# Mutating a minibinder against a DNA binding domain protein

Target, a DNA binding domain protein: MGKRWSNEEIKYLEDNWYHVTNKYIANKLKRTESSVSTKAYKIGLSTKMLYYSVYEVSLMLGVSKAKINRNINNGKLRAYKDRTLHKRFSIKEEDLKEWMISNQDVWDSRKLTVNFFSMKDEWFKAKVEKDKKKSIKKGEAYTVEEDKAIVYMYRHNYSADEIGKHIGRDKKSILNRLEKINYGIGVY

Starting binder: MSEKFKKEVEKAVKKIKELIEEEGIAPSRAQLKEFREFIKKYGRKNAKKIMQEVQRRMIKLFS

Folding the sequences together gives this model.
């Protein structure tokens, strides 16, 4: 009776529910944790176990934190500022999944350590098959062993496509690497 | 892949299925829970490799 929730309190709860603890919200609003949880349930907010930090997303997807931050800052990935001392981004699982579906070129299914999707979803099945055709080493530095193999195969008249298939790199990457090797990056 | 690596992957797949099916933990949380345990035990780089292979096997099994 004396504990009515104002529109301002409800908005605060909605804005922060997925990003900070119940204890934090309760302290901020001068309410019990039970009151906060009950109100969240009543207005249709889901359980809190469905959000992630930029670090956790980076771990789960095998994508750099810098790339995740860029996608937050350019508006492609919805995130909320954590209101704790560190002001770190908090990403709702639902928003992460939507971003992954809409931005499939940003991640590689073979690099996932945590997965949200089923092979029963036709888009995901197609994504997995597309990723199998890509070089697994895309964006990785060349090793001395790779450079030696590239030079050897090139001198024995193998195409860049054949070299790429042999070492797990795409044709364009091999052509670019051959050019750098030819300009005196430690080879013939 | 070493025999120890293969055994850890097999254990992780089994444990993740148990967490989901028997304990009702959300699939993403079950996977992240196991990933964090591997980070503690083997460090970030090795844990990443284990979990990536877990994903490859789980995706293959449910194809």
């Amino acid at each position: 009776m004396g504990k009515r929730w104002s529109n301002e309190e409800i908005k605060y709860l909605e804005d922060n529910w997925y990003h900070v603890t119940n204890k934090y919200i309760a302290n901020k609003l001068k309410r019990t944790e039970s009151s906060v949880s009950t109100k969240a349930y009543k207005i249709g907010l889901s359980t809190k176990m469905l959000y992630y930090s930029v670090y956790e997303v980076s771990l789960m997807l095998g994508v750099s934190k810098a790339k995740i931050n860029r996608n937050i800052n350019n508006g492609k990935l919805r995130a909320y500022k954590d209101r704790t001392l560190h002001k770190r981004f908090s990403i709702k699982e639902e928003d992460l999944k939507e971003w992954m579906i809409s931005n499939q070129d940003v991640w590689d299914s073979r690099k996932l350590t945590v997965n949200f999707f089923s092979m029963k979803d036709e888009w995901f099945k197609a994504k997995v098959e597309k990723d199998k055709k890509k070089s697994i080493k895309k964006g990785e530095a060349y090793t001395v062993e790779e450079d030696k193999a590239i030079v050897y195969m090139y001198r024995h008249n193998y195409s860049a496509d054949e070299i790429g298939k042999h070492i797990g790199r795409d044709k364009k990457s091999i052509l670019n690497r051959l050019e750098k090797i030819n300009y005196g990056i430690g080879v013939y | 892949m070493s025999e120890k690596f293969k055994k850890e992957v097999e254990k992780a797949v089994k444990k993740i299925k148990e967490l989901i099916e028997e304990e009702g933990i959300a699939p993403s949380r079950a996977q992240l829970k196991e990933f964090r345990e591997f980070i503690k035990k083997y460090g970030r780089k090795n844990a990443k490799k284990i979990m990536q292979e877990v994903q490859r096997r789980m995706i293959k099994l449910f194809s």

All structures and outcomes here come from prediction, and no affinity was measured.

## The contact faces of helices 2 and 3

The first mutant was I39K/Q55L. Binder Ile39 grazed the target's Leu59, while Gln55 lay along target residues Leu112 to Val114, hydrogen-bonding to the Thr113 backbone. Introducing the pair lowered predicted binding. Lys39 found a hydrogen bond to the target's Tyr55, and Leu55 kept the packing but could not make the backbone bond, which may have contributed.

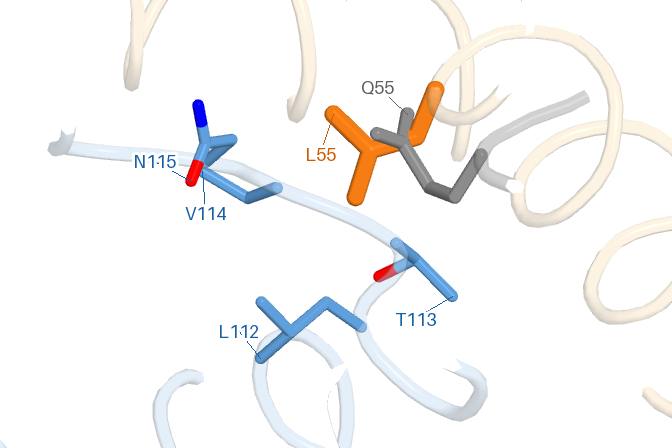
Q55L beside target Leu112, Thr113, Val114 and Asn115, with the old side chain gray, the new one orange and target residues blue. Only one of the repeated predictions is pictured each time, with dashes for its possible hydrogen bonds; the text follows the consensus of the predictions, so the two can differ.

In R29F/M51V/S63T, binder Arg29 had bonded to the target's Tyr51 backbone and rested on Tyr52, Met51 had touched Thr113, and Ser63 had brushed Met119. Versus the baseline, still the starting design, this mutant was predicted to be much the weaker binder. It could not be placed reliably. Phenylalanine cannot supply arginine's hydrogen bond, though any of the three mutations could have been responsible.

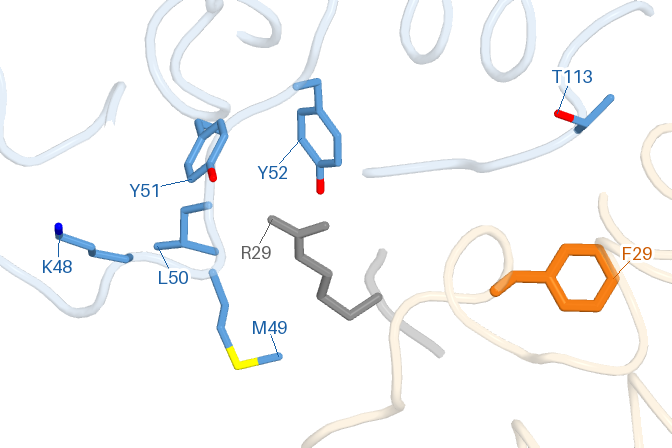
R29F laid onto the earlier pose, near target Leu50, Tyr51 and Tyr52.

R36L/Q55E replaced binder Arg36, which formed a salt bridge with the target's Glu56, and revisited Gln55. The computed verdict was a large setback, with no trustworthy pose. Leucine cannot pair with a carboxylate, and glutamate probably fitted poorly against the target's backbone carbonyls.

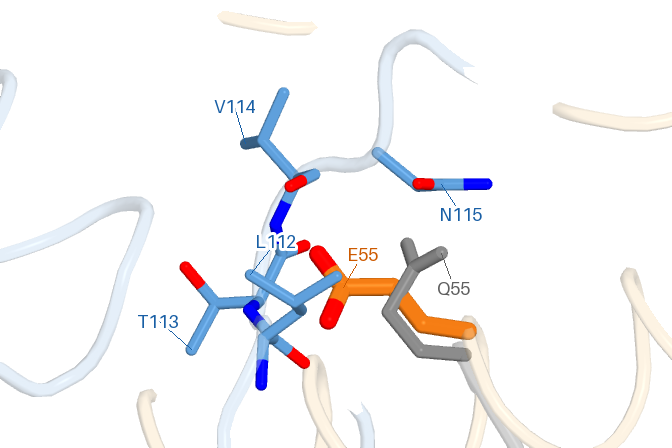
Q55E laid onto the earlier pose, beside target Leu112 to Asn115.

Q31E/L32I changed two neighbours in helix 2. Gln31 had bonded to the target's Asn115 backbone and touched Val114, and Leu32 had nestled among Tyr52, Met60 and Val114. The mutations reduced predicted binding, and the pose was again uncertain. Glutamate lacks the amide's hydrogen-bond donor and isoleucine branches closer to the backbone, so either might have spoiled the fit.

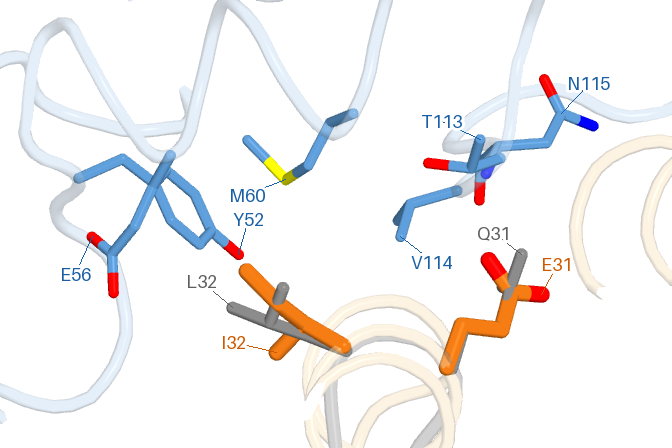
Q31E/L32I laid onto the earlier pose, among target Tyr52, Met60, Val114 and Asn115.

## Helix 2 and the approach from helix 1

Next came A26P/S28P/K48Q. Binder Ala26, in the loop, had no lasting contact, and Lys48 only skimmed the target's Thr113. Ser28 bonded to target Tyr52 and Glu93 and leaned on Phe116. Against the baseline this mutant was the stronger predicted binder, and it became the new baseline. The pose shifted, with Pro28 packing against Glu93 and Phe116, while Pro26 and Gln48 added no real contact. The prolines may have stiffened the entry to helix 2.

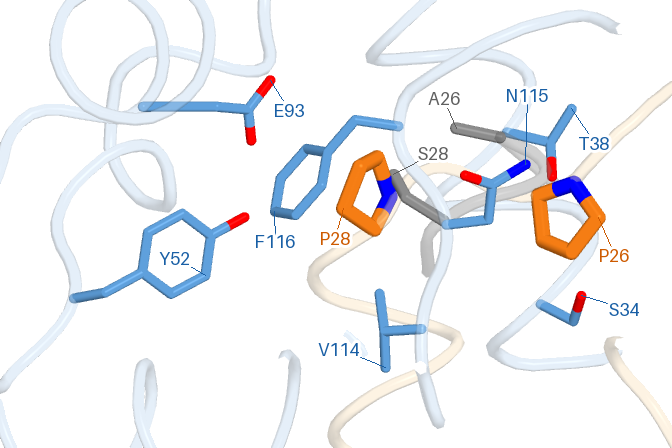
A26P/S28P near target Tyr52, Glu93 and Phe116, with the old binder laid onto the new pose.

P28L/F35A replaced that Pro28 along with binder Phe35, which lay on the target's Leu59 and Thr113. The prediction was a setback. Leu28 additionally reached target Val114, but Ala35 hardly met its former partners. The pose moved, and binder Gln52 and Gln55 lost their bonds to the target backbone. Alanine was probably too small, though losing the proline may also have mattered.

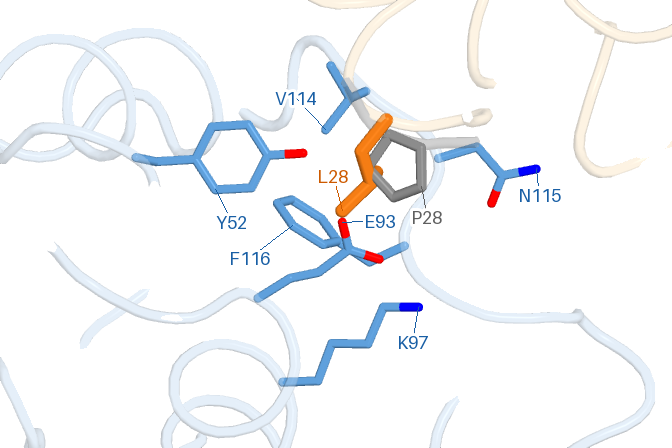
P28L beside target Glu93, Val114 and Phe116.

E21K/F35Q changed Phe35 differently and added a mutation at binder Glu21, which had no persistent contact. Introducing these raised predicted binding, and both were carried forward. Gln35 still packed against the target's Leu59 and Thr113, and now also bonded to the Leu59 backbone and to Thr113. Lys21 merely brushed target Tyr24. In the shifted pose, binder Gln31 gained a bond to Asn115, while Gln55 lost its backbone bond. An amide that both packs and bonds seems the likelier source of the gain.

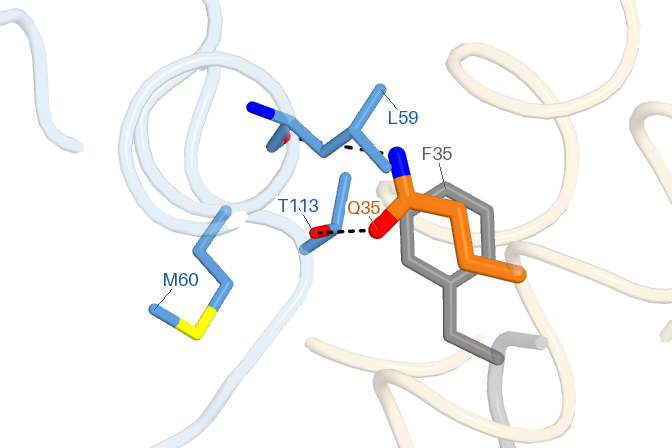
F35Q beside target Leu59, Met60 and Thr113.

E23L/G24Y altered the end of helix 1 and the following loop, where binder Glu23 and Gly24 lightly touched the target around Val20 and Tyr24. Relative to the baseline, the mutant was predicted to bind more weakly. Neither new residue held a contact, and binder Pro26 left target Thr21 and Leu50. The turn may need glycine's conformational freedom.

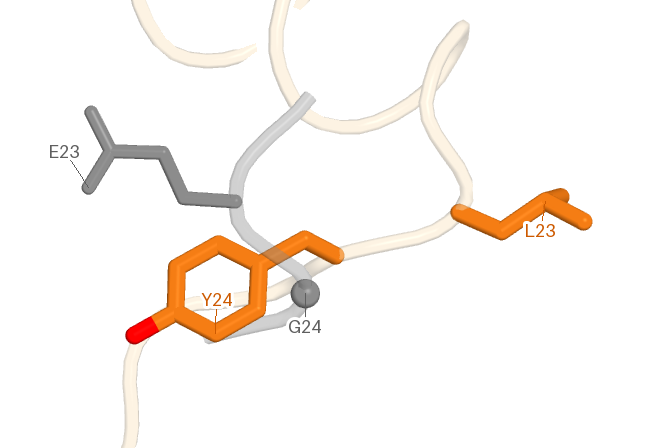
E23L/G24Y with the old binder laid onto the new pose and no target residue close enough to draw.

## Around the target's Leu59 and Asn115

In Q31N/Q48M, binder Gln31 had been bonded to both the backbone and side chain of the target's Asn115, whereas Gln48 only grazed Gly62, Lys111 and Thr113. The modelled result was a large setback. Met48 packed against target Leu59 and Thr113, but Asn31 lost steady contact, the pose shifted, and binder Gln35 lost its backbone bond. Asparagine, one methylene shorter, probably could not reach Asn115.

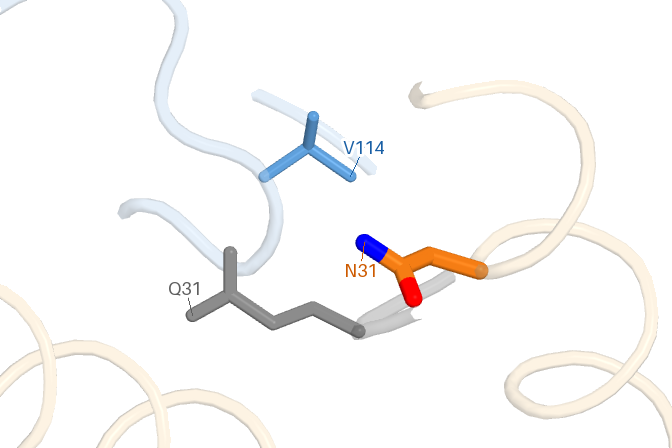
Q31N near target Val114, with the old binder laid onto the new pose.

L32F/F62S/S63N replaced binder Leu32, now seated among the target's Tyr52, Glu56, Leu59 and Met60. It also changed Phe62, resting on Asn115, and Ser63, near Met119 and Lys120. These mutations lowered predicted binding. Asn63 packed against Met119, but Ser62 left Asn115, and both Phe32 and binder Arg29 lost Tyr52. The ring may have been too bulky for leucine's site.

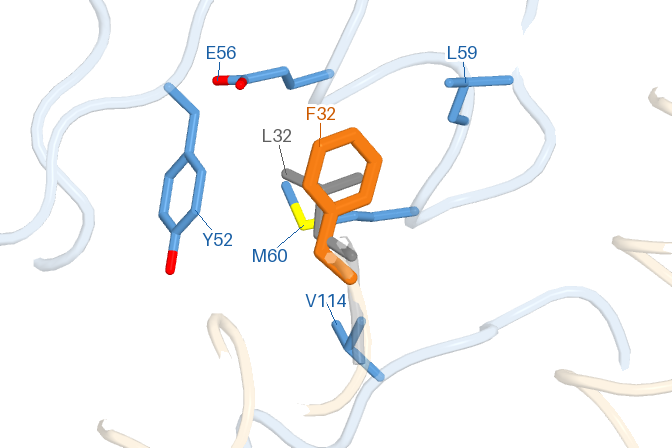
L32F among target Tyr52, Glu56, Leu59 and Met60.

E23Y/L32W/R44Q changed Leu32 again, with the peripheral Glu23 and with binder Arg44, which bonded to the target's Ser58 and lay on Leu59. Versus the baseline, this was the weaker binder in the prediction. Tyr23 gained packing around target Tyr24, and Gln44 bonded to target Tyr55 in place of Ser58. Trp32 and Arg29 both lost Tyr52, again suggesting that a large ring fitted poorly.

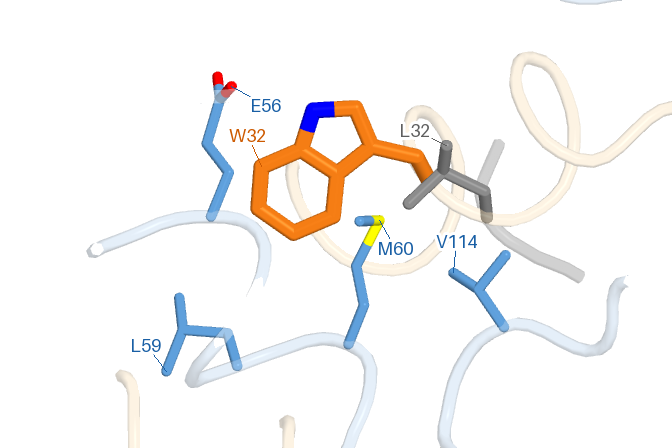
L32W near target Glu56, Leu59 and Met60, with the old binder laid onto the new pose.

R36K/I59M exchanged binder Arg36, paired with the target's Glu56, and Ile59, packed against Met119 and Phe124. The computed outcome was an improvement, and the mutant became the baseline. Both new residues kept the same partners, and binder Arg29 lost a salt bridge to Glu56, so the contacts did not explain the gain. Flexible methionine may have settled better into the hydrophobic patch.

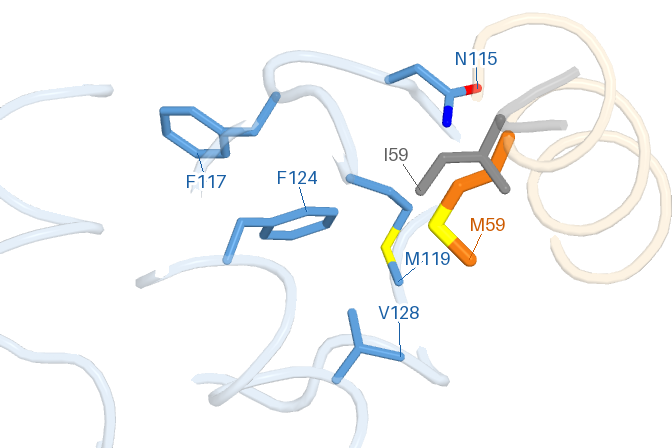
I59M beside target Met119, Phe124 and Val128.

Q31Y/K36R replaced Gln31, the partner of the target's Asn115, and restored arginine opposite Glu56. Introducing them weakened predicted binding. Arg36 kept the salt bridge, but Tyr31 retained only its packing on target Val114, and binder Phe62 also left Asn115. The lost hydrogen bonds were a plausible cause, although the reversal at position 36 could have contributed.

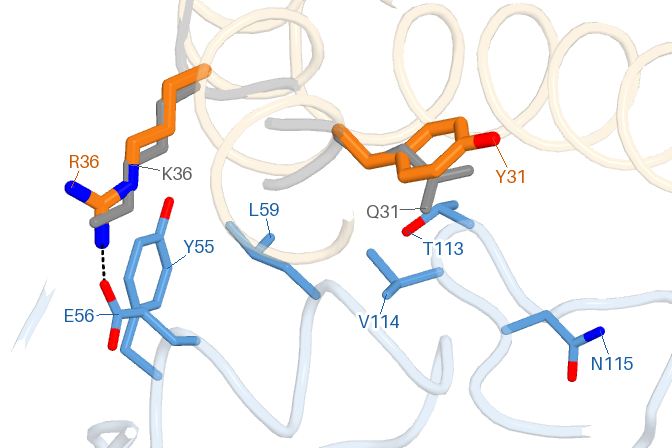
Q31Y/K36R near target Glu56, Val114 and Asn115.

## Helix 3 and its neighbours

In M51W/M58V, binder Met51 had rested on the target's Thr113 and Met58 had skimmed Asn115. Compared with the baseline, the mutant was expected to bind far more weakly. Trp51 still touched Thr113 and Val58 had no stable contact, while binder Gln31 lost its bonds to Asn115 and Gln35 its bond to the Leu59 backbone. The indole's bulk, or valine's poor fit in a helix, may have disturbed neighbouring helix 2.

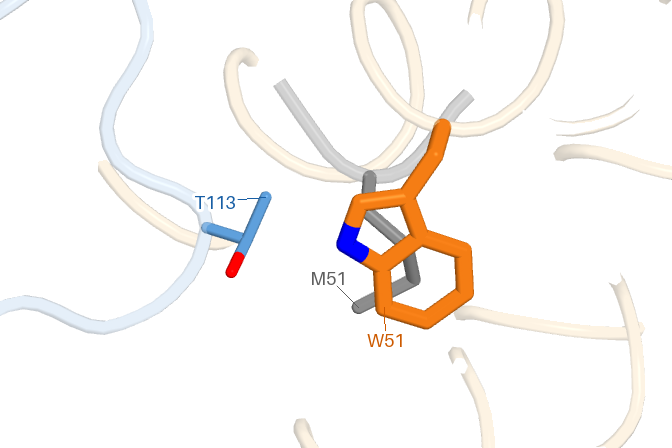
M51W beside target Thr113.

L32H/R44N/F62L replaced the binder's central Leu32, Arg44 at the target's Ser58 and Leu59, and Phe62 at Asn115. The prediction was a severe setback. His32 bonded to target Glu56 but gave up Tyr52 and Leu59. Asn44 bonded to target Tyr55 but left Leu59, and Leu62 lost contact. Binder Arg29 also lost its backbone bond. The new polar contacts apparently could not repay these losses.

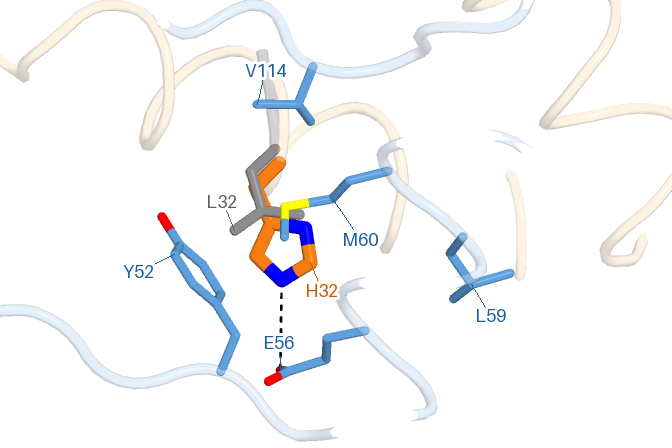
L32H among target Tyr52, Glu56, Leu59 and Met60.

E22V/M51Y changed binder Glu22, whose backbone bonded to the target's Tyr24, and Met51 on Thr113. These mutations left predicted binding about the same, and the baseline was retained. Val22 kept the bond, as expected for a main-chain contact, and Tyr51 still lay on Thr113. Binder Gln48 took over the bond to the Leu59 backbone from Gln35, perhaps offsetting that loss. Position 51 could evidently accept some aromatic bulk.

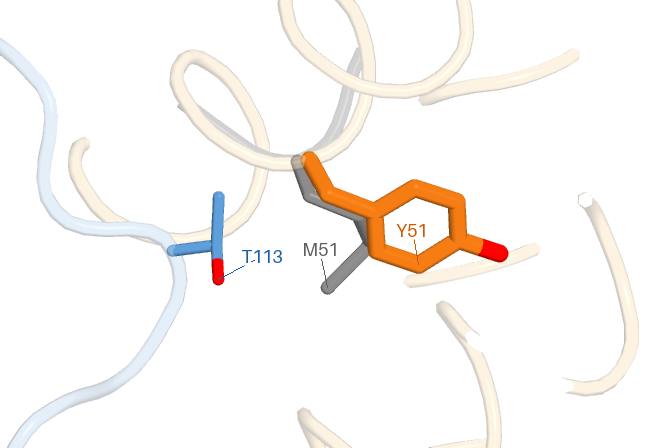
M51Y beside target Thr113.

## What the target wants from a binder

The best design carried E21K/A26P/S28P/F35Q/R36K/K48Q/I59M and ranked far above the start, with a confidently predicted interface.

Final binder: MSEKFKKEVEKAVKKIKELIKEEGIPPPRAQLKEQKEFIKKYGRKNAQKIMQEVQRRMMKLFS

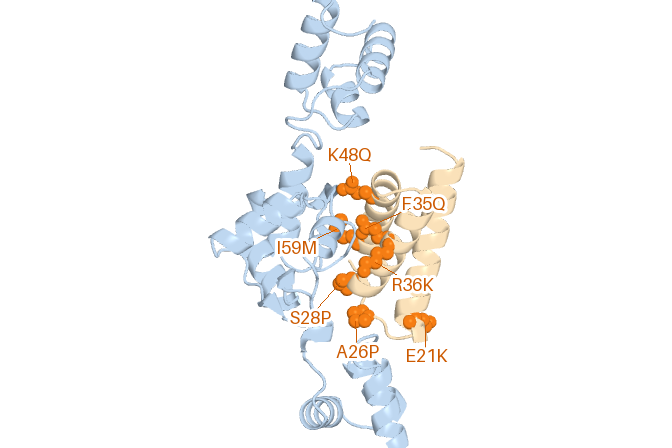
The final complex, with the target pale blue, the binder pale orange and side chains that differ from the start as orange spheres.

Because the mutations came in groups, preferences at single positions remain inferences. The predictions favor a helix 2 that combines compact packing with well-placed amides. Binder position 32 suits leucine, against the target's Tyr52, Leu59 and Met60. Position 31 suits glutamine, which reaches Asn115, and position 35 suits another glutamine, bridging Leu59 and Thr113. Around them, the favored design has proline at 28 against target Phe116, arginine at 29 for the target's Tyr51 backbone, and a positive charge at 36 for Glu56.

Along helix 3, the predictions favor keeping Arg44 at the target's Ser58 and Leu59, and Gln52 and Gln55 along the stretch from Lys111 to Asn115. Hydrophobic side chains complete this face: methionine or tyrosine at 51, methionine at 59 against target Met119 and Phe124, and phenylalanine at 62 on Asn115.

The models disfavored mutants with rings or isoleucine at 32, any tested replacement of Gln31 or Gln55, alanine at 35, valine or tryptophan at 51, or tyrosine in place of the loop's Gly24. New contacts at the rim generally did not rescue predicted binding once the central ones were disturbed.